The target is a bacterial DRTGG domain-containing protein, possibly a single domain of it.

Target sequence: MTLLEVQKTLQAELLTLNVDLSRDVSSACASDLMSDVLAFHSPNTLILTGLTNQQTIRTVEIADAVGVVFVRGKRPENEIIEFALKKQIPLMTTNYCMYDASGLLYAKGLSGVTEQVRNFHKRND

Starting nanobody (VHH): QVQLQESGGGLVQAGGSLRLSCAASGIINSDNVYAWYRQTPGKQRERIAIIYILGQTRYVDSVKGRFTISRDDAKNTMYLQMNSLIPEDTAVYYCNLIEVGDYTIDDFWGRGTQVTVSS

Computed backbone of the complex, before any changes:
């Protein structure tokens, strides 16, 4: 699915204007832990989070995430939105809570990151 | 306090190889990300290689296939193997460690090591 389809599915407001919403989203990671974001990612991973601070955006940048959806109507300060726009990181906000937002995207066929966790720990079953 | 020490830089002829090392001391958390950056005069630092918590690696296109990042967590050391060097690789190379907590990250930087590739 694309970032545009994510926006429609979550009734999300785009915070970073003039970013490419036609980019493909192949997986999602819903977490407020920096270690999850930096451990469980692949090309075109979407991040769902309730954290809006600069460290969170820096973490998303390090992970090369395709975009961020803030849940529960959370919005970062304007300075953080400007930083993300300079880096071409799409930011959106939705009124859904994290579980509902994740469920809506999953029902549309967007997978999570659990396979990366299983492959990392896979030795014996 | 985290401290980083690079080694292995120097002068090399085009087509040659170098191996950079970055030894870290004072690490508290086991969840660390290592990266190599480089900088030429008048330009911003560029991330050229990164190795994530679970060992996944990414490279910029200009170094793919020539450079390899690796880590040895038992020694708290990361490496950059640089092969098939070209004069455009001449830069100061910086070690970057990102110490990852649950809700915070901390960036640490080495002092840099000069790599000079002569034609």
């Amino acid at each position: 699915m694309t970032l545009l389809e994510v926006q429609k599915t979550l009734q999300a407001e785009l915070l970073t204007l003039n970013v490419d919403l036609s980019r493909d989203v192949s997986s999602a990671c819903a977490s407020d832990l920096m270690s999850d974001v930096l451990a469980f990612h692949s090309p075109n991973t979407l991040i769902l989070t309730g954290l809006t601070n600069q460290q969170t955006i820096r973490t998303v940048e390090i992970a090369d995430a395709v975009g961020v959806v803030f849940v529960r109507g959370k919005r970062p300060e304007n300075e953080i939105i400007e930083f993300a726009l300079k880096k071409q990181i799409p930011l959106m906000t939705t009124n859904y809570c994290m579980y509902d937002a994740s469920g809506l995207l999953y029902a549309k066929g967007l997978s999570g990151v659990t396979e990366q966790v299983r492959n990392f720990h896979k030795r014996n079953d | 306090q985290v401290q980083l020490q690079e080694s292995g830089g120097g002068l090399v002829q085009a087509g040659g190889s170098l191996r950079l090392s970055c030894a870290a001391s004072g690490i508290i958390n086991s969840d660390n990300v290592y990266a190599w950056y480089r900088q030429t005069p008048g330009k911003q630092r560029e991330r050229i290689a990164i190795i994530y918590i679970l060992g996944q690696t990414r490279y910029v296109d200009s170094v793919k296939g020539r450079f390899t990042i690796s880590r040895d967590d038992a020694k708290n050391t990361m490496y950059l193997q640089m092969n098939s060097l070209i004069p455009e690789d001449t830069a100061v190379y910086y070690c970057n460690l990102i110490e990852v907590g649950d809700y915070t990250i901390d960036d640490f930087w080495g002092r840099g090591t000069q790599v000079t590739v002569s034609s």

The site is mostly helical, with hydrophobic target residues Met34, Leu38 and Ile62 alongside polar Gln55, Arg58 and the loop residue Asp64. Numbering is sequential along each chain, not an antibody scheme, and all mutations are in the nanobody. Structures and binding changes alike come from computer prediction, without laboratory measurement.

The mutation p.Ile105Trp, in CDR3, is predicted to strengthen binding over the starting design. Isoleucine lies against target Met34 and Arg58, with a backbone hydrogen bond to Gln55. Tryptophan keeps these, reaches target Leu38, Gln55 and Ile62, and hydrogen-bonds to Thr59. Its broad ring and polar NH seem suited to this mixed surface. Binder Asp31 also gains contact with target Phe120 and a salt bridge to Arg123. This mutant becomes the current lead.

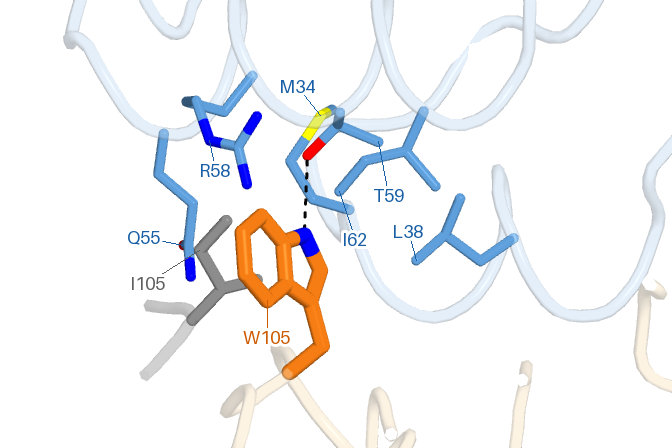
The p.Ile105Trp site with target Met34, Leu38, Gln55, Arg58, Thr59 and Ile62; in close-ups, old side chains are gray, new ones orange and target residues blue. These views use one predicted model apiece and draw its polar contacts as dashes; the description keeps to bonds found in a majority of the models.

In CDR3, p.Gly101Ala scores below the current lead. Glycine only brushes target Ser35. Alanine makes a backbone hydrogen bond to it, but binder Tyr103 loses its backbone pairing with that serine. The loop may depend on glycine's flexibility.

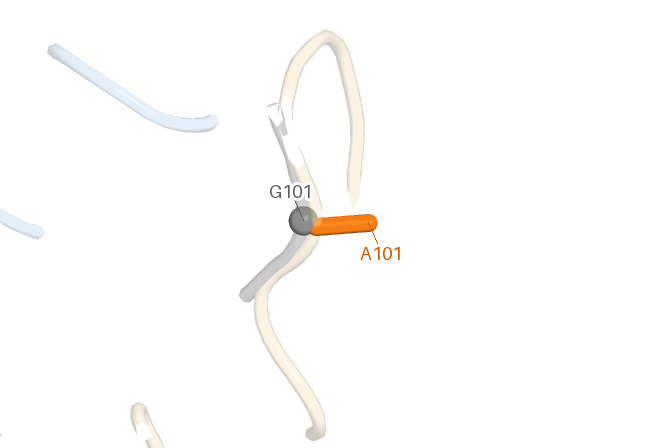
Close-up of p.Gly101Ala, with no target residue near enough to draw.

With p.Thr104Asp, also in CDR3, predicted binding is about unchanged. Both side chains can accept a hydrogen bond, and both bond to target Gln55. Aspartate's added contact there brings no evident benefit, so threonine stays.

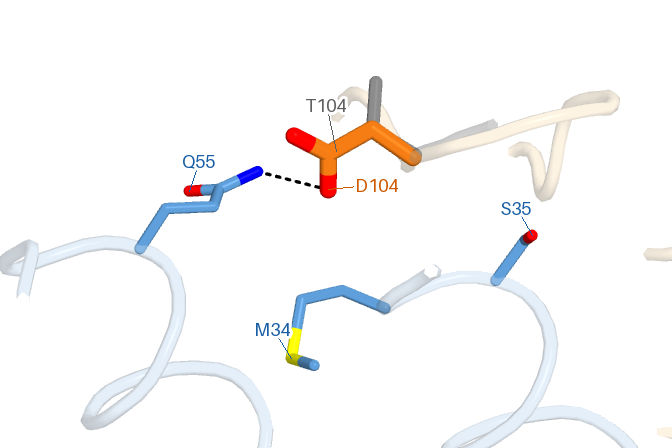
The p.Thr104Asp site with target Met34, Ser35 and Gln55.

Combining p.Leu54Ile in CDR2 with p.Asp107Val in CDR3 is predicted to weaken binding greatly. Leucine rests against target Gln116, Asn119, Phe120 and Arg123, whereas isoleucine meets Ala39 and Phe40. Uncharged valine cannot keep aspartate's salt bridge to target Arg58. Either change could be responsible.

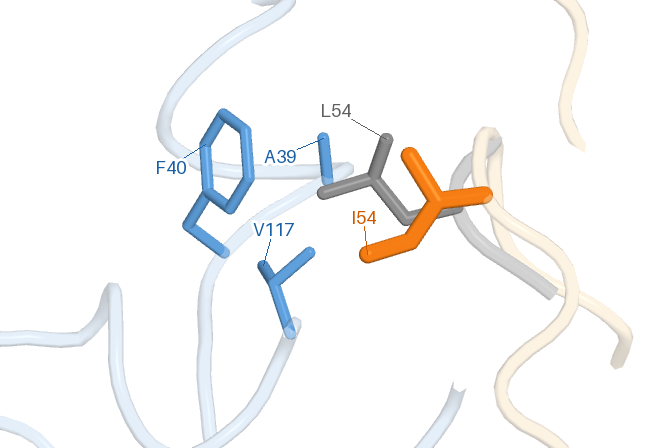
Close-up of p.Leu54Ile, the old binder laid onto the new pose, with target Ala39, Phe40 and Val117.

The mutant carrying p.Asp31Ser in CDR1 and p.Leu54Ala scores below the current lead. Serine gives up aspartate's contact with target Phe120 and its salt bridge to Arg123. Alanine replaces leucine's packing with just a backbone hydrogen bond to target Arg123. Both loosen the hold on the same helix, and their effects cannot be separated.

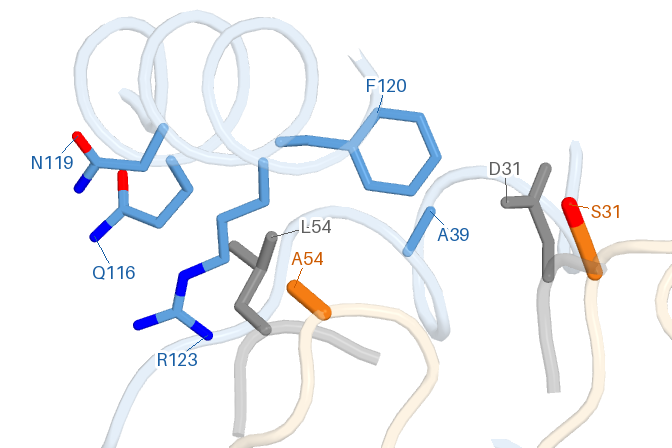
The p.Leu54Ala and p.Asp31Ser sites with target Ala39, Gln116, Asn119, Phe120 and Arg123.

Together, p.Tyr103Glu and p.Thr104Gly in CDR3 are predicted to weaken binding. Tyrosine leans on target Leu33 and pairs its backbone with Met34 and Ser35, while threonine bonds to Gln55. Their replacements hardly reach the target. Losing the ring, loosening the loop, or both may account for the result.

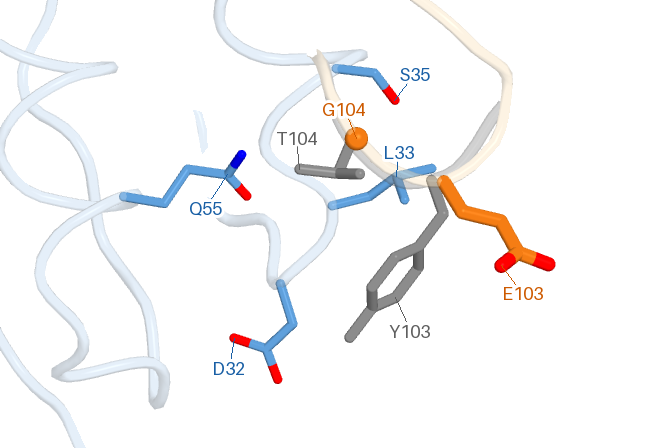
The p.Tyr103Glu and p.Thr104Gly sites with target Asp32, Leu33, Ser35 and Gln55.

The charge reversal p.Asp107Lys scores far below the current lead. The salt bridge to target Arg58 disappears, lysine finds no stable partner, and binder Asp31 loses target Phe120 and Arg123. Since the valine-bearing mutant also fares badly, position 107 probably needs a negative charge facing the arginine.

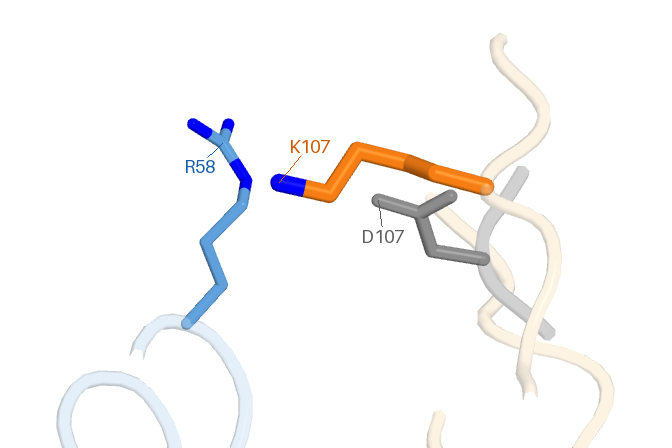
The p.Asp107Lys site with target Arg58.

For p.Ile50Gly, in CDR2, the prediction is much weaker binding. Isoleucine only grazes target Ile62, yet with glycine, binder framework residue Arg47 loses its hydrogen bond to that residue's backbone and its salt bridge to target Asp64. Binder Tyr52 also leaves target Ala63. Ile50 likely supports its neighbours, a role its own contacts understate.

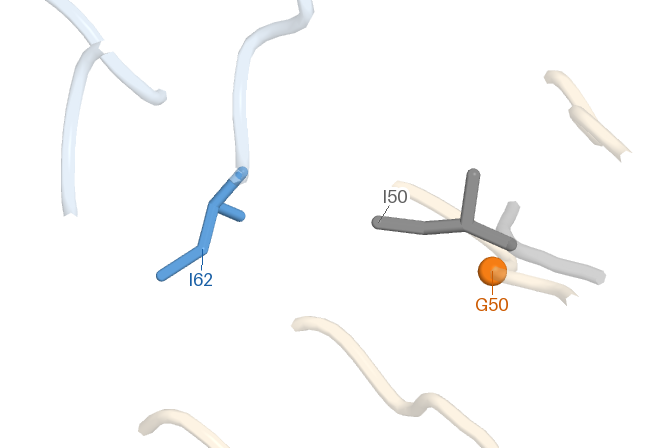
The p.Ile50Gly site with target Ile62.

The mutation p.Asp107Glu scores above the current lead. The salt bridge to target Arg58 persists, and binder Tyr37 now hydrogen-bonds to the same arginine. Binder Ile50 settles against target Ile62, although binder Tyr103 loses its backbone pairing. The longer acid may hold the arginine in a better position. Glu107 joins Trp105 in the current lead.

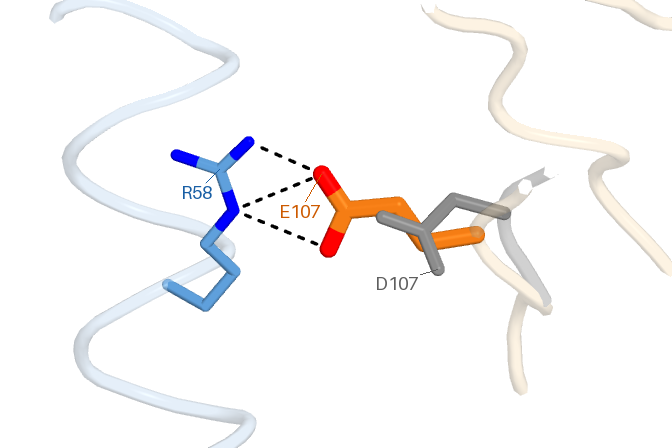
The p.Asp107Glu site with target Arg58.

Pairing p.Val33Arg in CDR1 with p.Trp105Leu is predicted to weaken binding sharply. Beforehand, valine sits at the edge of target Ile62 and tryptophan spans the surface from Met34 to Ile62. The mutant has no reliably predicted pose, so its contacts cannot be interpreted or the loss assigned to either mutation.

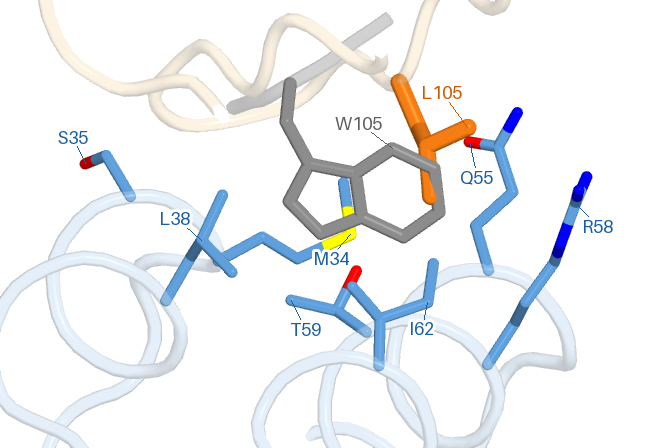
The p.Trp105Leu site with target Met34, Ser35, Leu38, Gln55, Arg58, Thr59 and Ile62.

The combination of p.Tyr52Phe in CDR2 and p.Val100Tyr in CDR3 scores far below the current lead. Phenylalanine keeps tyrosine's packing against target His41, Ile62 and Ala63, but lacks the hydroxyl, and the hydrogen bond to the Ile62 backbone goes. Tyr100 meets target Ser35 and Leu38 as valine does, with more bulk. The missing bond and crowding are both plausible causes.

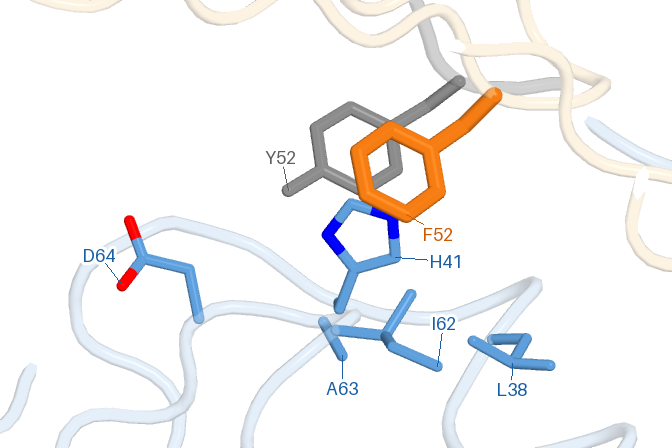
The p.Tyr52Phe site with target Leu38, His41, Ile62, Ala63 and Asp64.

With p.Leu54Phe and the CDR3 mutation p.Asn96Leu, predicted binding weakens. Phenylalanine retains target Phe120 and Arg123 but loses Asn119, and position 96 stays at the fringe of target Arg58. Binder Tyr52 also stops packing against target Ile62. These modest shifts do not show which mutation matters.

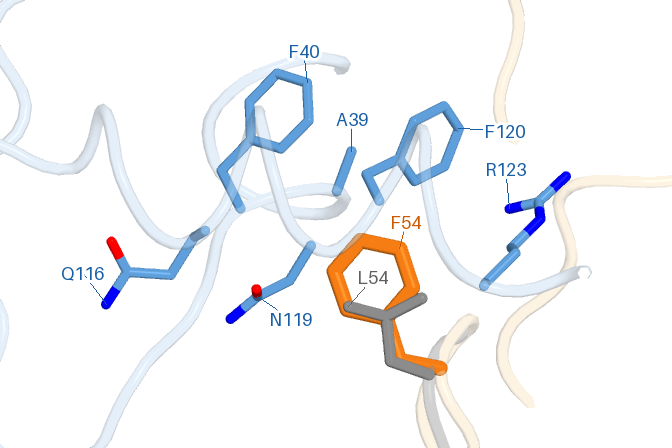
The p.Leu54Phe site with target Ala39, Phe40, Gln116, Asn119, Phe120 and Arg123.

On its own, p.Trp105Leu scores below the current lead. Leucine still touches target Met34, Arg58 and Thr59, but loses packing with Leu38, Gln55 and Ile62 and the hydrogen bond to Thr59, and the pose shifts. As with the original isoleucine, an aliphatic side chain appears too small for this surface. The drop is milder than with p.Val33Arg included, suggesting that Arg33 adds a penalty.

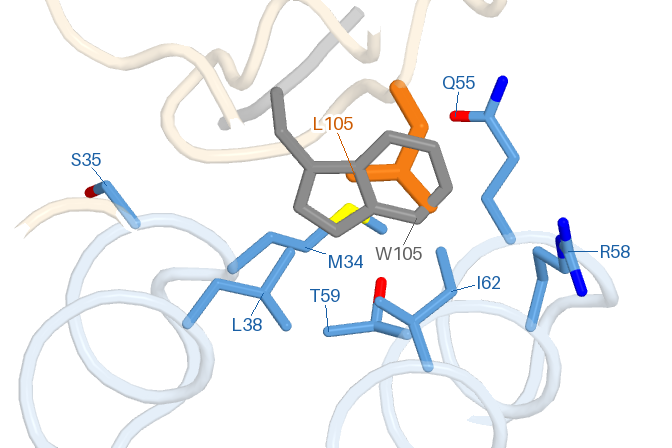
Close-up of p.Trp105Leu with target Met34, Ser35, Leu38, Gln55, Arg58, Thr59 and Ile62.

The mutation p.Gly101Ser is predicted to weaken binding greatly. Like glycine, serine makes only glancing contact near target Ser35, but the nanobody shifts: its Asp31 leaves target Phe120, and its Tyr37 loses the bond to target Arg58. Taken with the alanine result, this suggests a loop shape that tolerates even small side chains poorly.

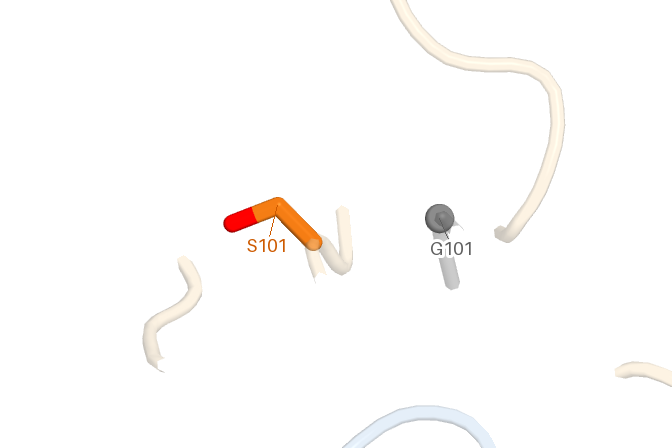
Close-up of p.Gly101Ser, with no target residue within drawing range.

In CDR2, p.Leu54Pro scores below the current lead. Leucine's packing against target Asn119, Phe120 and Arg123 dwindles to a faint touch on Asn119. Proline is shorter and constrains the backbone, and either property could matter. This is the only isolated change at position 54, though the paired ones are also consistent with a preference for leucine.

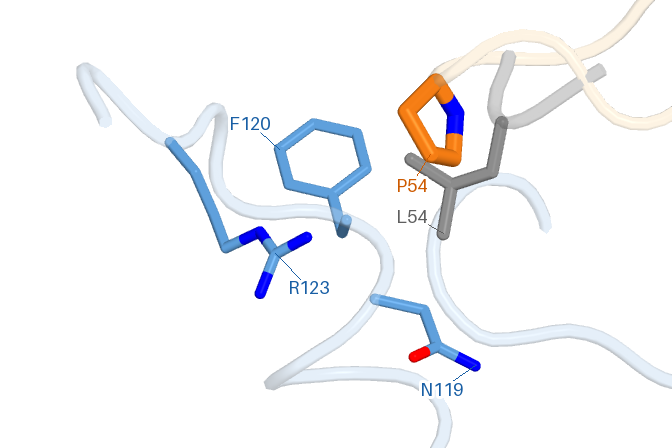
The p.Leu54Pro site with target Asn119, Phe120 and Arg123.

The mutant with p.Asn32Ile in CDR1 and p.Thr104Asp is predicted to strengthen binding. Neither residue at position 32 contacts the target steadily. Aspartate keeps threonine's hydrogen bond to target Gln55 but drops a backbone bond to Ser35, so the contacts do not explain the gain. The earlier neutral result for p.Thr104Asp hints at a role for Ile32, but it comes from a different lead. Both mutations are kept.

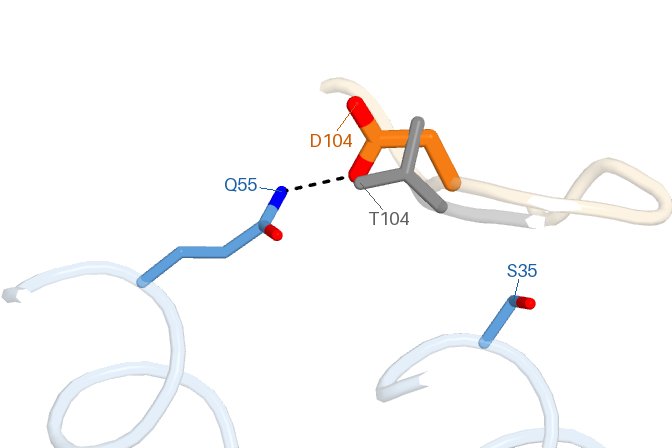
The p.Thr104Asp site with target Ser35 and Gln55.

The best design overall carries p.Asn32Ile, p.Thr104Asp, p.Ile105Trp and p.Asp107Glu. It scores far above the start, and its interface is predicted with confidence.

Final sequence: QVQLQESGGGLVQAGGSLRLSCAASGIINSDIVYAWYRQTPGKQRERIAIIYILGQTRYVDSVKGRFTISRDDAKNTMYLQMNSLIPEDTAVYYCNLIEVGDYDWDEFWGRGTQVTVSS

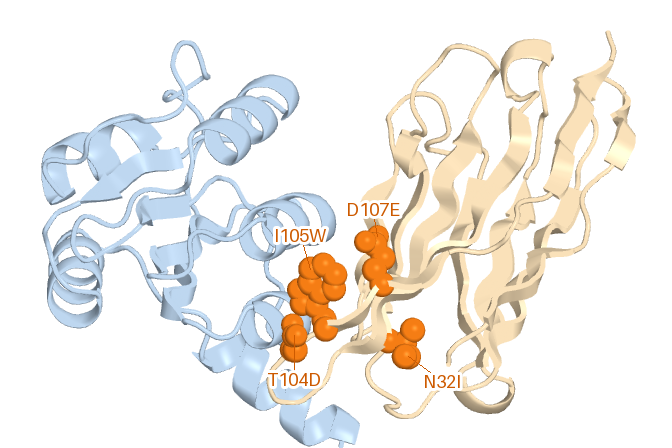
The whole final complex, with the target pale blue, the binder pale orange and side chains that differ from the start as orange spheres.

The predictions favor a large aromatic, tryptophan, at binder position 105, covering target Met34, Leu38 and Ile62 while bonding to Thr59. Target Arg58 calls for an acid at binder position 107, with glutamate ahead of aspartate. Binder Ile50 appears to support Arg47 and Tyr52, which engage the target from Glu61 to Asp64, and binder Arg58 adds a salt bridge to that aspartate. Binder Leu54 suits the target helix bearing Phe120 and Arg123, where Asp31 supplies a complementary charge. Binder position 104 takes threonine or aspartate opposite target Gln55.

The clearest predicted penalties come from a positive charge at binder position 107, glycine at 50, alanine or serine at 101, a smaller aliphatic residue at 105 and proline at 54. Keeping binder Asp31, Val33, Tyr52, Val100 and Tyr103 also looks prudent, although the evidence for each comes only from paired mutations.